A tyrosine with arginines for neighbours marks the binding site considered here, a patch of helix, strand and loop on a fungal-type protein kinase domain-containing protein from Agaricales. All structures and effects on binding below were computed, not measured.

Target sequence: MPWPAYVSETFEAIPGGVNGPTDESLFYGPYNTLLTYLFPPTDHYMISPQFKRPPEDWCIDFITVFIVQKTFHPVFFLEIKPPGDYTRRSTRAAADSQMRTQFFDLADVVDLPVIHGVSALGTRLCLYSYRSGNNALTLPASLRMPKEGMARMTEVADEVKAMVAQHQW

Starting binder, an 80-residue minibinder: SKEERQEGLAKLQEYYEENPEYYLDLAFLATTMEGRVSPDFAAQLKKGGEELDKALDAKDEAGQKKAVKKLFKVMERIFQ

Backbone model:
């Protein structure tokens, strides 16, 4: 296991297990821990949580977005939704729409050739990539934390870091 | 090509039909496709996803398999 066992343990400790709770805030700590490990401040990464109100449909829930920045430039993001949102078409559609909006908002400020983002509906990860030069958004790949999700998140983080290392700001 | 897309779709269908634990992942894929297809296909994907959700809630295994097959028939027409 190439990552600390504690990161996996924080996901396993969520009350009701990996498919259990409705409260998305119980997922903030595990995902913040994961992102801090993958994008540590010793490499000048900052994890910036943002709470966004969805536009104009009188949705009472805020969207929680963790934005990863390298030296104040956004390079990756993760949006958290409660696990129950995965089980209904309407909330899946909302999550997808929010991802699309976030990518288009970031496309104006990110210079990387590919922007990666994750929609985390509880422990179910939906991984997106967006080619900023062509405005092309891929269909997402779905994975589960901590199992294959840890390995895939590590791969995506390494891809982001490789692009960042070769990029001139 | 058309042949490559239909063969890929058939392999994807076999994967999901052999792995019912991932039916919600198929439902999510169908939902994300709604924004990338014509309104008529989007409505069919929406209906199929809702039928799959209902069958999963009811623990109706036959209904689940039927909804999965319907979703793949819609996808076949999308990728013609």
């Amino acid at each position: 296991m190439p990552w600390p066992a504690y990161v996996s343990e924080t996901f396993e400790a969520i009350p009701g297990g990996v498919n259990g709770p409705t409260d998305e805030s119980l997922f903030y700590g595990p995902y913040n821990t994961l992102l801090t490990y993958l994008f540590p401040p010793t490499d000048h990464y900052m994890i910036s949580p943002q709470f966004k109100r969805p536009p104009e449909d009188w949705c009472i829930d805020f969207i929680t977005v963790f934005i990863v920045q390298k030296t104040f430039h956004p390079v990756f993001f993760l949006e958290i939704k409660p696990p129950g949102d995965y089980t209904r078409r309407s909330t899946r559609a909302a999550a997808d729409s929010q991802m699309r909006t976030q990518f288009f908002d970031l496309a104006d400020v990110v210079d990387l050739p590919v922007i990666h983002g994750v929609s985390a509906l509880g422990t179910r990860l939906c991984l997106y990539s967006y080619r900023s030069g062509n405005n092309a958004l891929t269909l997402p790949a779905s994975l589960r934390m901590p199992k294959e999700g840890m390995a895939r998140m590590t791969e995506v983080a390494d891809e982001v870091k490789a692009m960042v290392a070769q990029h001139q700001w | 090509s058309k042949e490559e897309r239909q063969e890929g779709l058939a392999k994807l269908q076999e994967y999901y039909e052999e792995n019912p634990e991932y039916y919600l992942d198929l439902a999510f894929l169908a939902t994300t496709m709604e924004g990338r297809v014509s309104p008529d296909f989007a409505a069919q994907l929406k209906k199929g996803g809702e039928e799959l959700d209902k069958a999963l809630d009811a623990k109706d295994e036959a209904g689940q398999k039927k909804a999965v097959k319907k979703l793949f028939k819609v996808m076949e027409r999308i990728f013609q």

The binder faced the site with its second and third helices. Each trial mutated the best design so far, called the reference, and was judged against it.

The first trial, D53Q, was predicted to reduce binding sharply. Asp53, on the binder's third helix, had formed a salt bridge with the target's Arg92 and a hydrogen bond to the backbone of Arg89. The variant could not be placed reliably on the target. Glutamine can hydrogen-bond but is longer and uncharged, so a short acid probably mattered here.

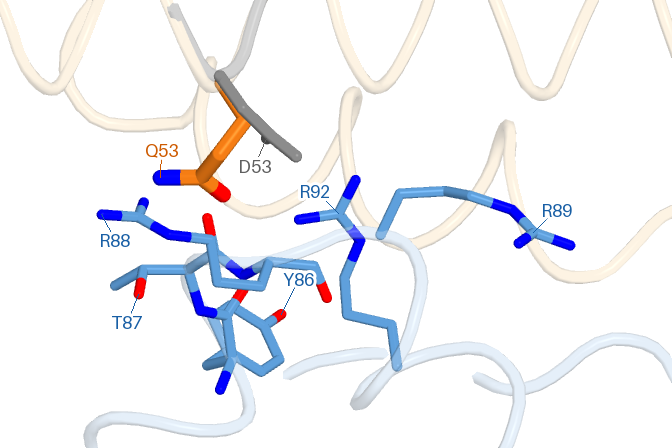
D53Q laid onto the earlier design's pose near target Tyr86, Arg88, Arg89 and Arg92, with the old side chain gray, the new one orange and target residues blue. Only one of the repeated predictions is pictured each time, with dashes for its possible hydrogen bonds; only those that persist from model to model count as bonds in the text.

With D25V, the expected affinity fell steeply. On the second helix, Asp25 had hydrogen-bonded to the target's Tyr86 while resting against that residue and Ser142. Valine's side chain cannot make such a bond, which may explain why no dependable binding mode emerged.

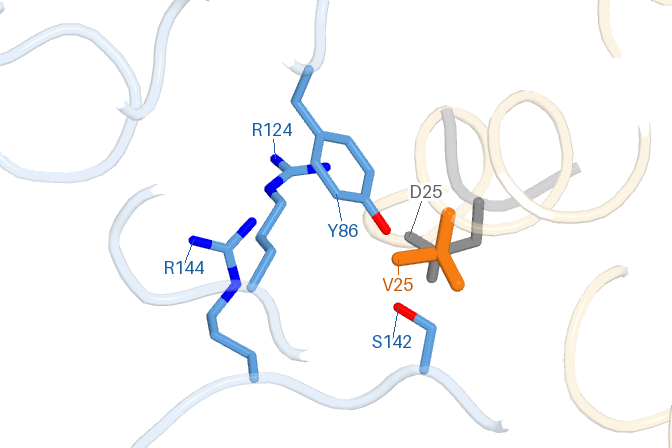
D25V beside target Tyr86, Arg124, Ser142 and Arg144.

The computed verdict on A27V was strongly detrimental. Ala27, also on the second helix, had only grazed the target's Arg92, yet the variant had no convincing placement. So faint a contact does not explain the loss, though there may have been little room for a larger side chain.

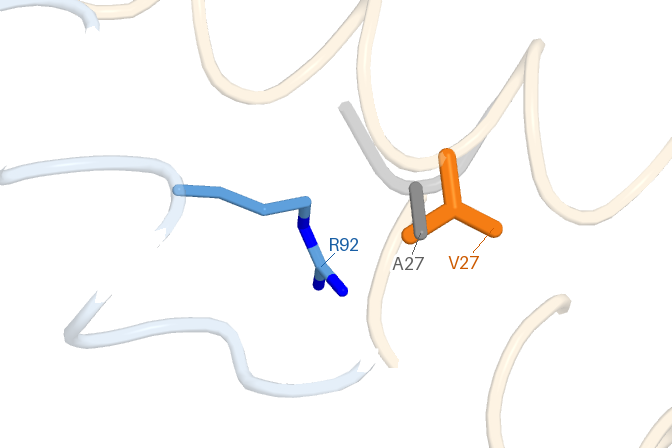
A27V beside target Arg92.

In the F28T variant, the modelled grip loosened. Phe28 had lain against the target's Tyr86, Arg92, Cys126 and Pro140, spanning helix, strand and loop. Small, polar threonine presumably could not fill the space of the aromatic ring, and the arrangement of the complex became uncertain.

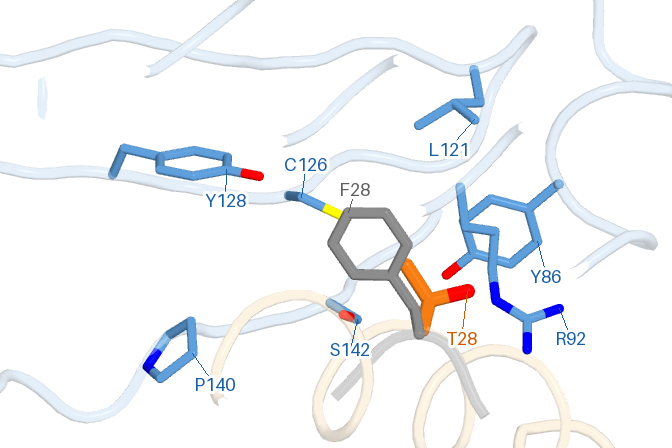
F28T among target Tyr86, Arg92, Cys126, Pro140 and their neighbours.

The mutation D57Q was predicted to boost binding. Asp57, on the third helix, had formed a salt bridge with the target's Arg88, whereas glutamine made no lasting contact. The contacts do not account for the gain, but that ion pair was evidently dispensable. D57Q was carried into the reference.

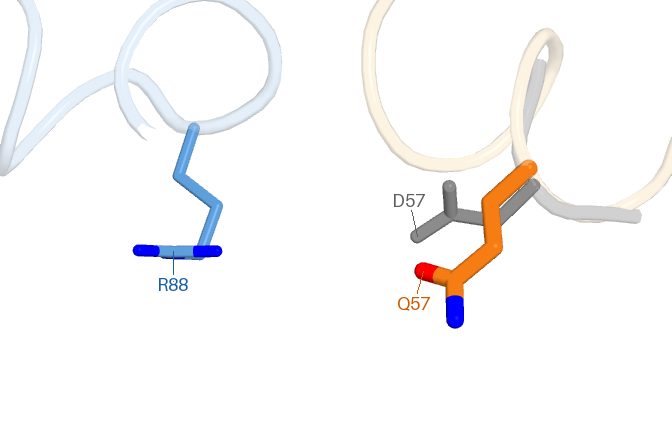
D57Q beside target Arg88.

When the binder carried L29T/T31Y/K46Q/D53Q, its predicted affinity dropped greatly. Leu29 had leaned on the target's Leu139, and Thr31 had hydrogen-bonded to Arg92 and touched Ala93. Lys46 had lain against Arg89 despite their like charges, and Asp53 had paired with Arg92. No trustworthy complex remained. D53Q had been damaging alone and might have sufficed, so the other mutations could not be judged individually.

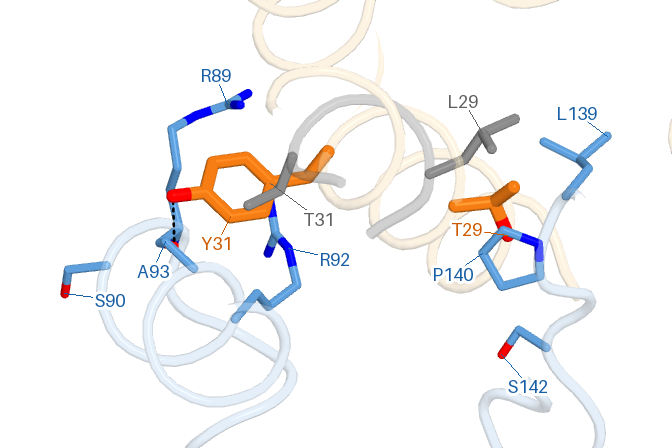
T31Y and L29T near target Arg89, Arg92, Ala93, Leu139 and Pro140.

The calculation judged D25Y severely detrimental. In the current reference, Asp25 formed salt bridges with the target's Arg124 and Arg144 as well as its hydrogen bond to Tyr86. Tyrosine offered a hydroxyl but was bulky and neutral, and the variant found no reliable position. Together with the valine result, this suggested a need for a compact, negative side chain.

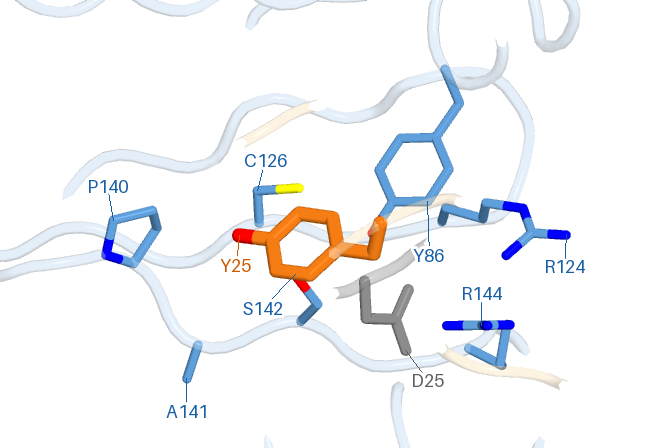
D25Y laid onto the earlier design's pose near target Tyr86, Arg124, Ser142 and Arg144.

With A27D, the predicted hold on the target weakened drastically. An acid might seem a natural partner for the target's Arg92, which Ala27 had brushed, but no credible complex resulted. Since both a hydrophobic and a charged replacement had fared badly, alanine's small size or its preference for helices may have been what counted.

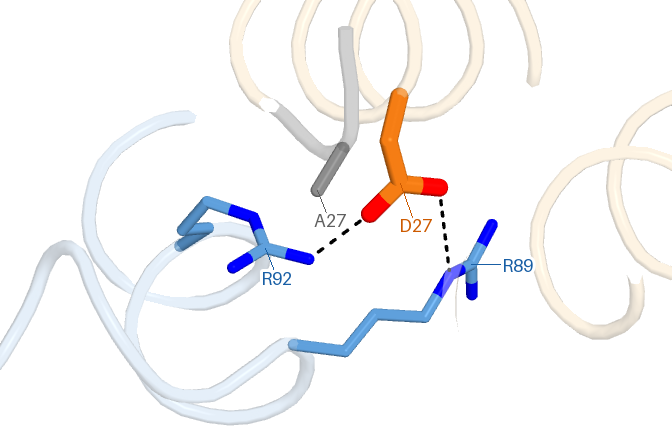
A27D near target Arg89 and Arg92.

The effect of G35F was to strengthen predicted binding. Gly35, on the second helix, had made no persistent contact, while phenylalanine reached the target's Ala93 and Arg100. A flat ring can cover both a methyl group and an arginine side chain, so the gain plausibly came from newly buried surface. G35F joined D57Q in the reference.

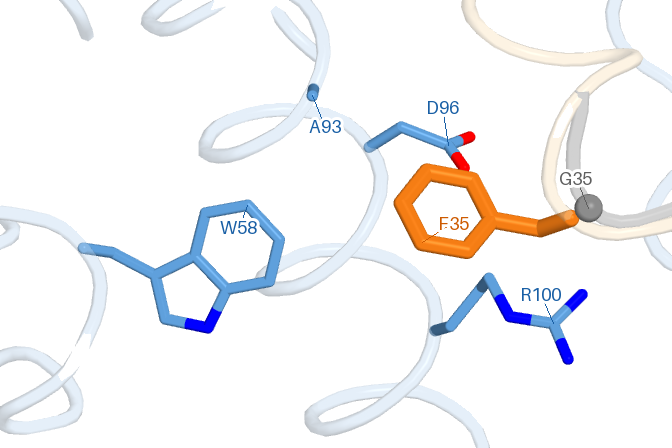
G35F near target Trp58, Ala93, Asp96 and Arg100.

Once the binder bore E34A, its computed affinity fell a long way. Glu34, on the second helix, had formed a salt bridge with the target's Arg89, and with alanine the docking became uncertain. The acid may also have offset the repulsion between Arg89 and the binder's Lys46.

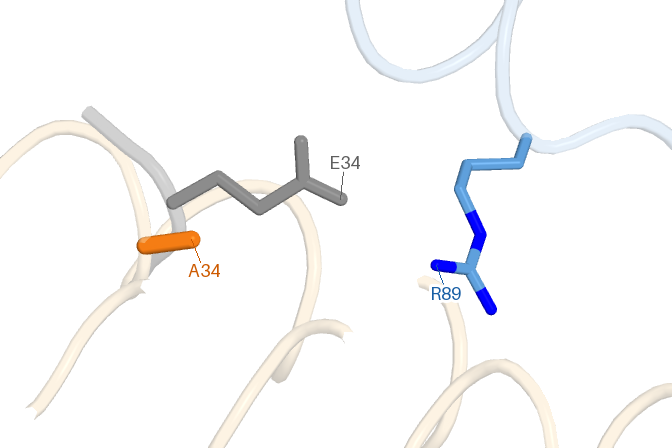
E34A beside target Arg89.

The Y22L variant was rated inconsequential for predicted binding. Tyr22, on the second helix, had rested on the target's Arg144, which leucine scarcely reached. Elsewhere, a like-charge approach between the binder's Arg36 and the target's Arg100 disappeared. Either the ring contributed little or these changes offset each other, and the reference stayed as it was.

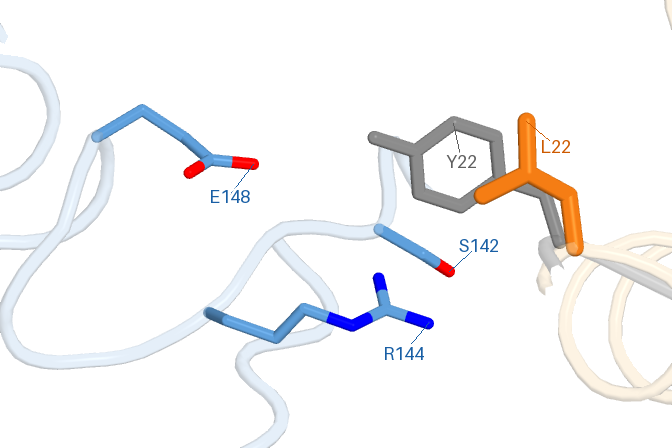
Y22L near target Ser142, Arg144 and Glu148.

With F35L, the modelled grip slackened. Leucine kept the contact with the target's Arg100 but lost the one with Ala93. Hydrophobic character alone thus seemed insufficient, and the breadth of the ring was probably useful. Phe35 was retained.

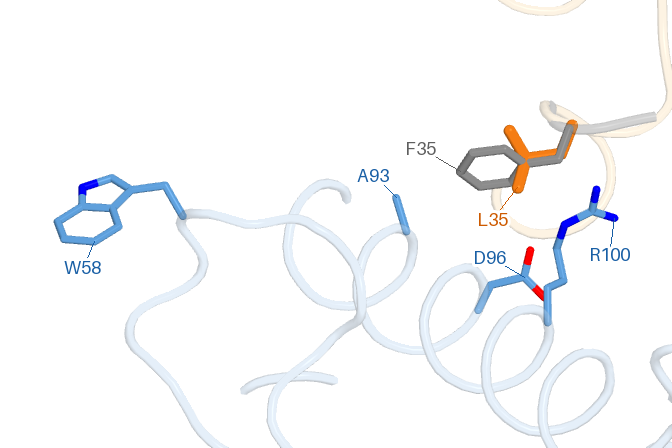
F35L near target Trp58, Ala93, Asp96 and Arg100.

The mutation L24E was predicted to reduce binding greatly. Leu24, on the second helix, had nestled against the target's Tyr86 and Thr87, and the variant lacked a well-defined binding mode. In this background, exchanging nonpolar packing for a charge apparently cost more than it returned.

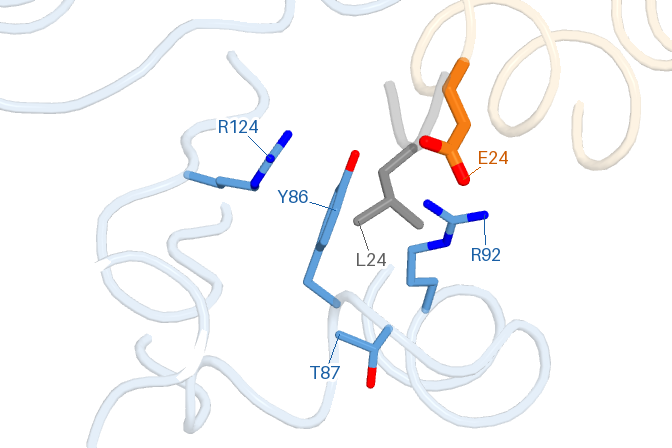
L24E near target Tyr86, Thr87, Arg92 and Arg124.

When the binder carried Y22L/L24E/T32V/G48A, its expected affinity rose. Leu22 again only skimmed the target's Arg144. Glu24 gave up Thr87 but stayed against Tyr86 and formed a salt bridge with Arg124. On the same helix, Thr32 had touched Asp96 in the reference, and valine, similar in shape but nonpolar, contacted Pro140 as well. Ala48, like the glycine before it, made no steady contact, though it may have stabilized the third helix. Elsewhere, the binder's Arg36 gained a salt bridge with Asp96, while its Glu50 lost contact with Arg89 and its Asp53 lost the hydrogen bond to that residue's backbone.

Y22L alone had been neutral and L24E alone very harmful, so the effect of Glu24 evidently depended on its companions. No single mutation could be credited, and all four entered the reference.

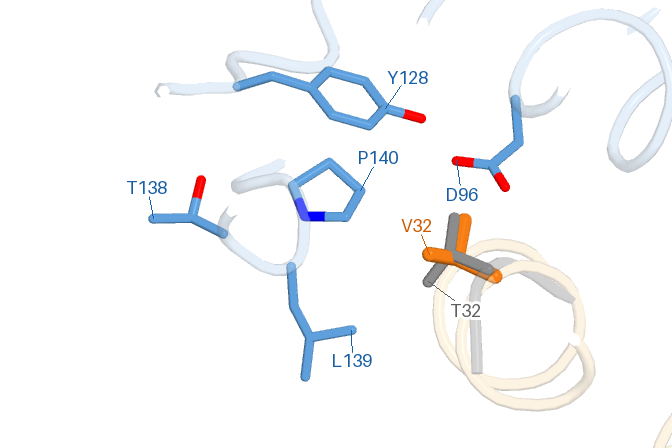
T32V near target Asp96, Tyr128, Leu139 and Pro140.

The computed verdict on V32L was detrimental. Leucine touched the target's Asp96 and Pro140 just as valine had, but the binder's neighbouring Met33 lost its contact with Leu139, while Glu50 regained Arg89. The longer side chain may have nudged the helix away from the target's loop. Valine was kept.

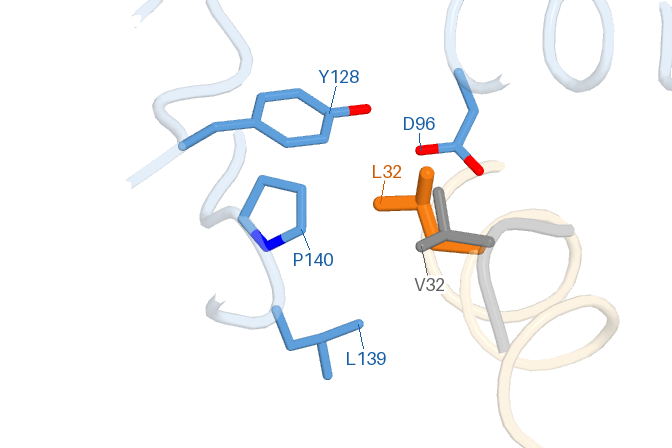
V32L near target Asp96, Tyr128, Leu139 and Pro140.

The best design overall therefore carried Y22L/L24E/T32V/G35F/G48A/D57Q. It was predicted to bind far better than the starting binder, with a confidently modelled interface.

Final sequence: SKEERQEGLAKLQEYYEENPELYEDLAFLATVMEFRVSPDFAAQLKKAGEELDKALQAKDEAGQKKAVKKLFKVMERIFQ

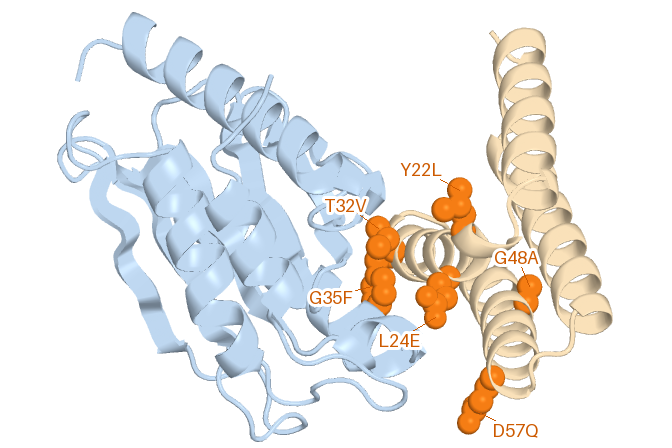
The whole final complex, with the target pale blue, the binder pale orange and side chains that differ from the start as orange spheres.

For this target, the predictions favored a binder whose second helix combined nonpolar packing with precisely placed acids. Aromatic rings suited binder position 28, against the target's Tyr86, Arg92, Cys126 and Pro140, and position 35, over Ala93 and Arg100. The favored acids were Asp25 facing Tyr86, Arg124 and Arg144, Glu34 facing Arg89, and the third helix's Asp53 facing Arg92. Position 27 did best as alanine, and position 32 preferred valine to leucine. The binder's Leu29, Thr31, Met33 and Arg36 also made contacts but were never tested singly, while position 22 tolerated leucine and position 57 did better with glutamine than with an acid.

The predictions argued against neutralizing the acids at 25, 34 and 53, shrinking the rings at 28 and 35, or enlarging the side chains at 27 and 32. They also discouraged adding acids merely because arginines were near: Asp27 was strongly disfavored, and Glu24 appeared in an improved design only in combination with other mutations.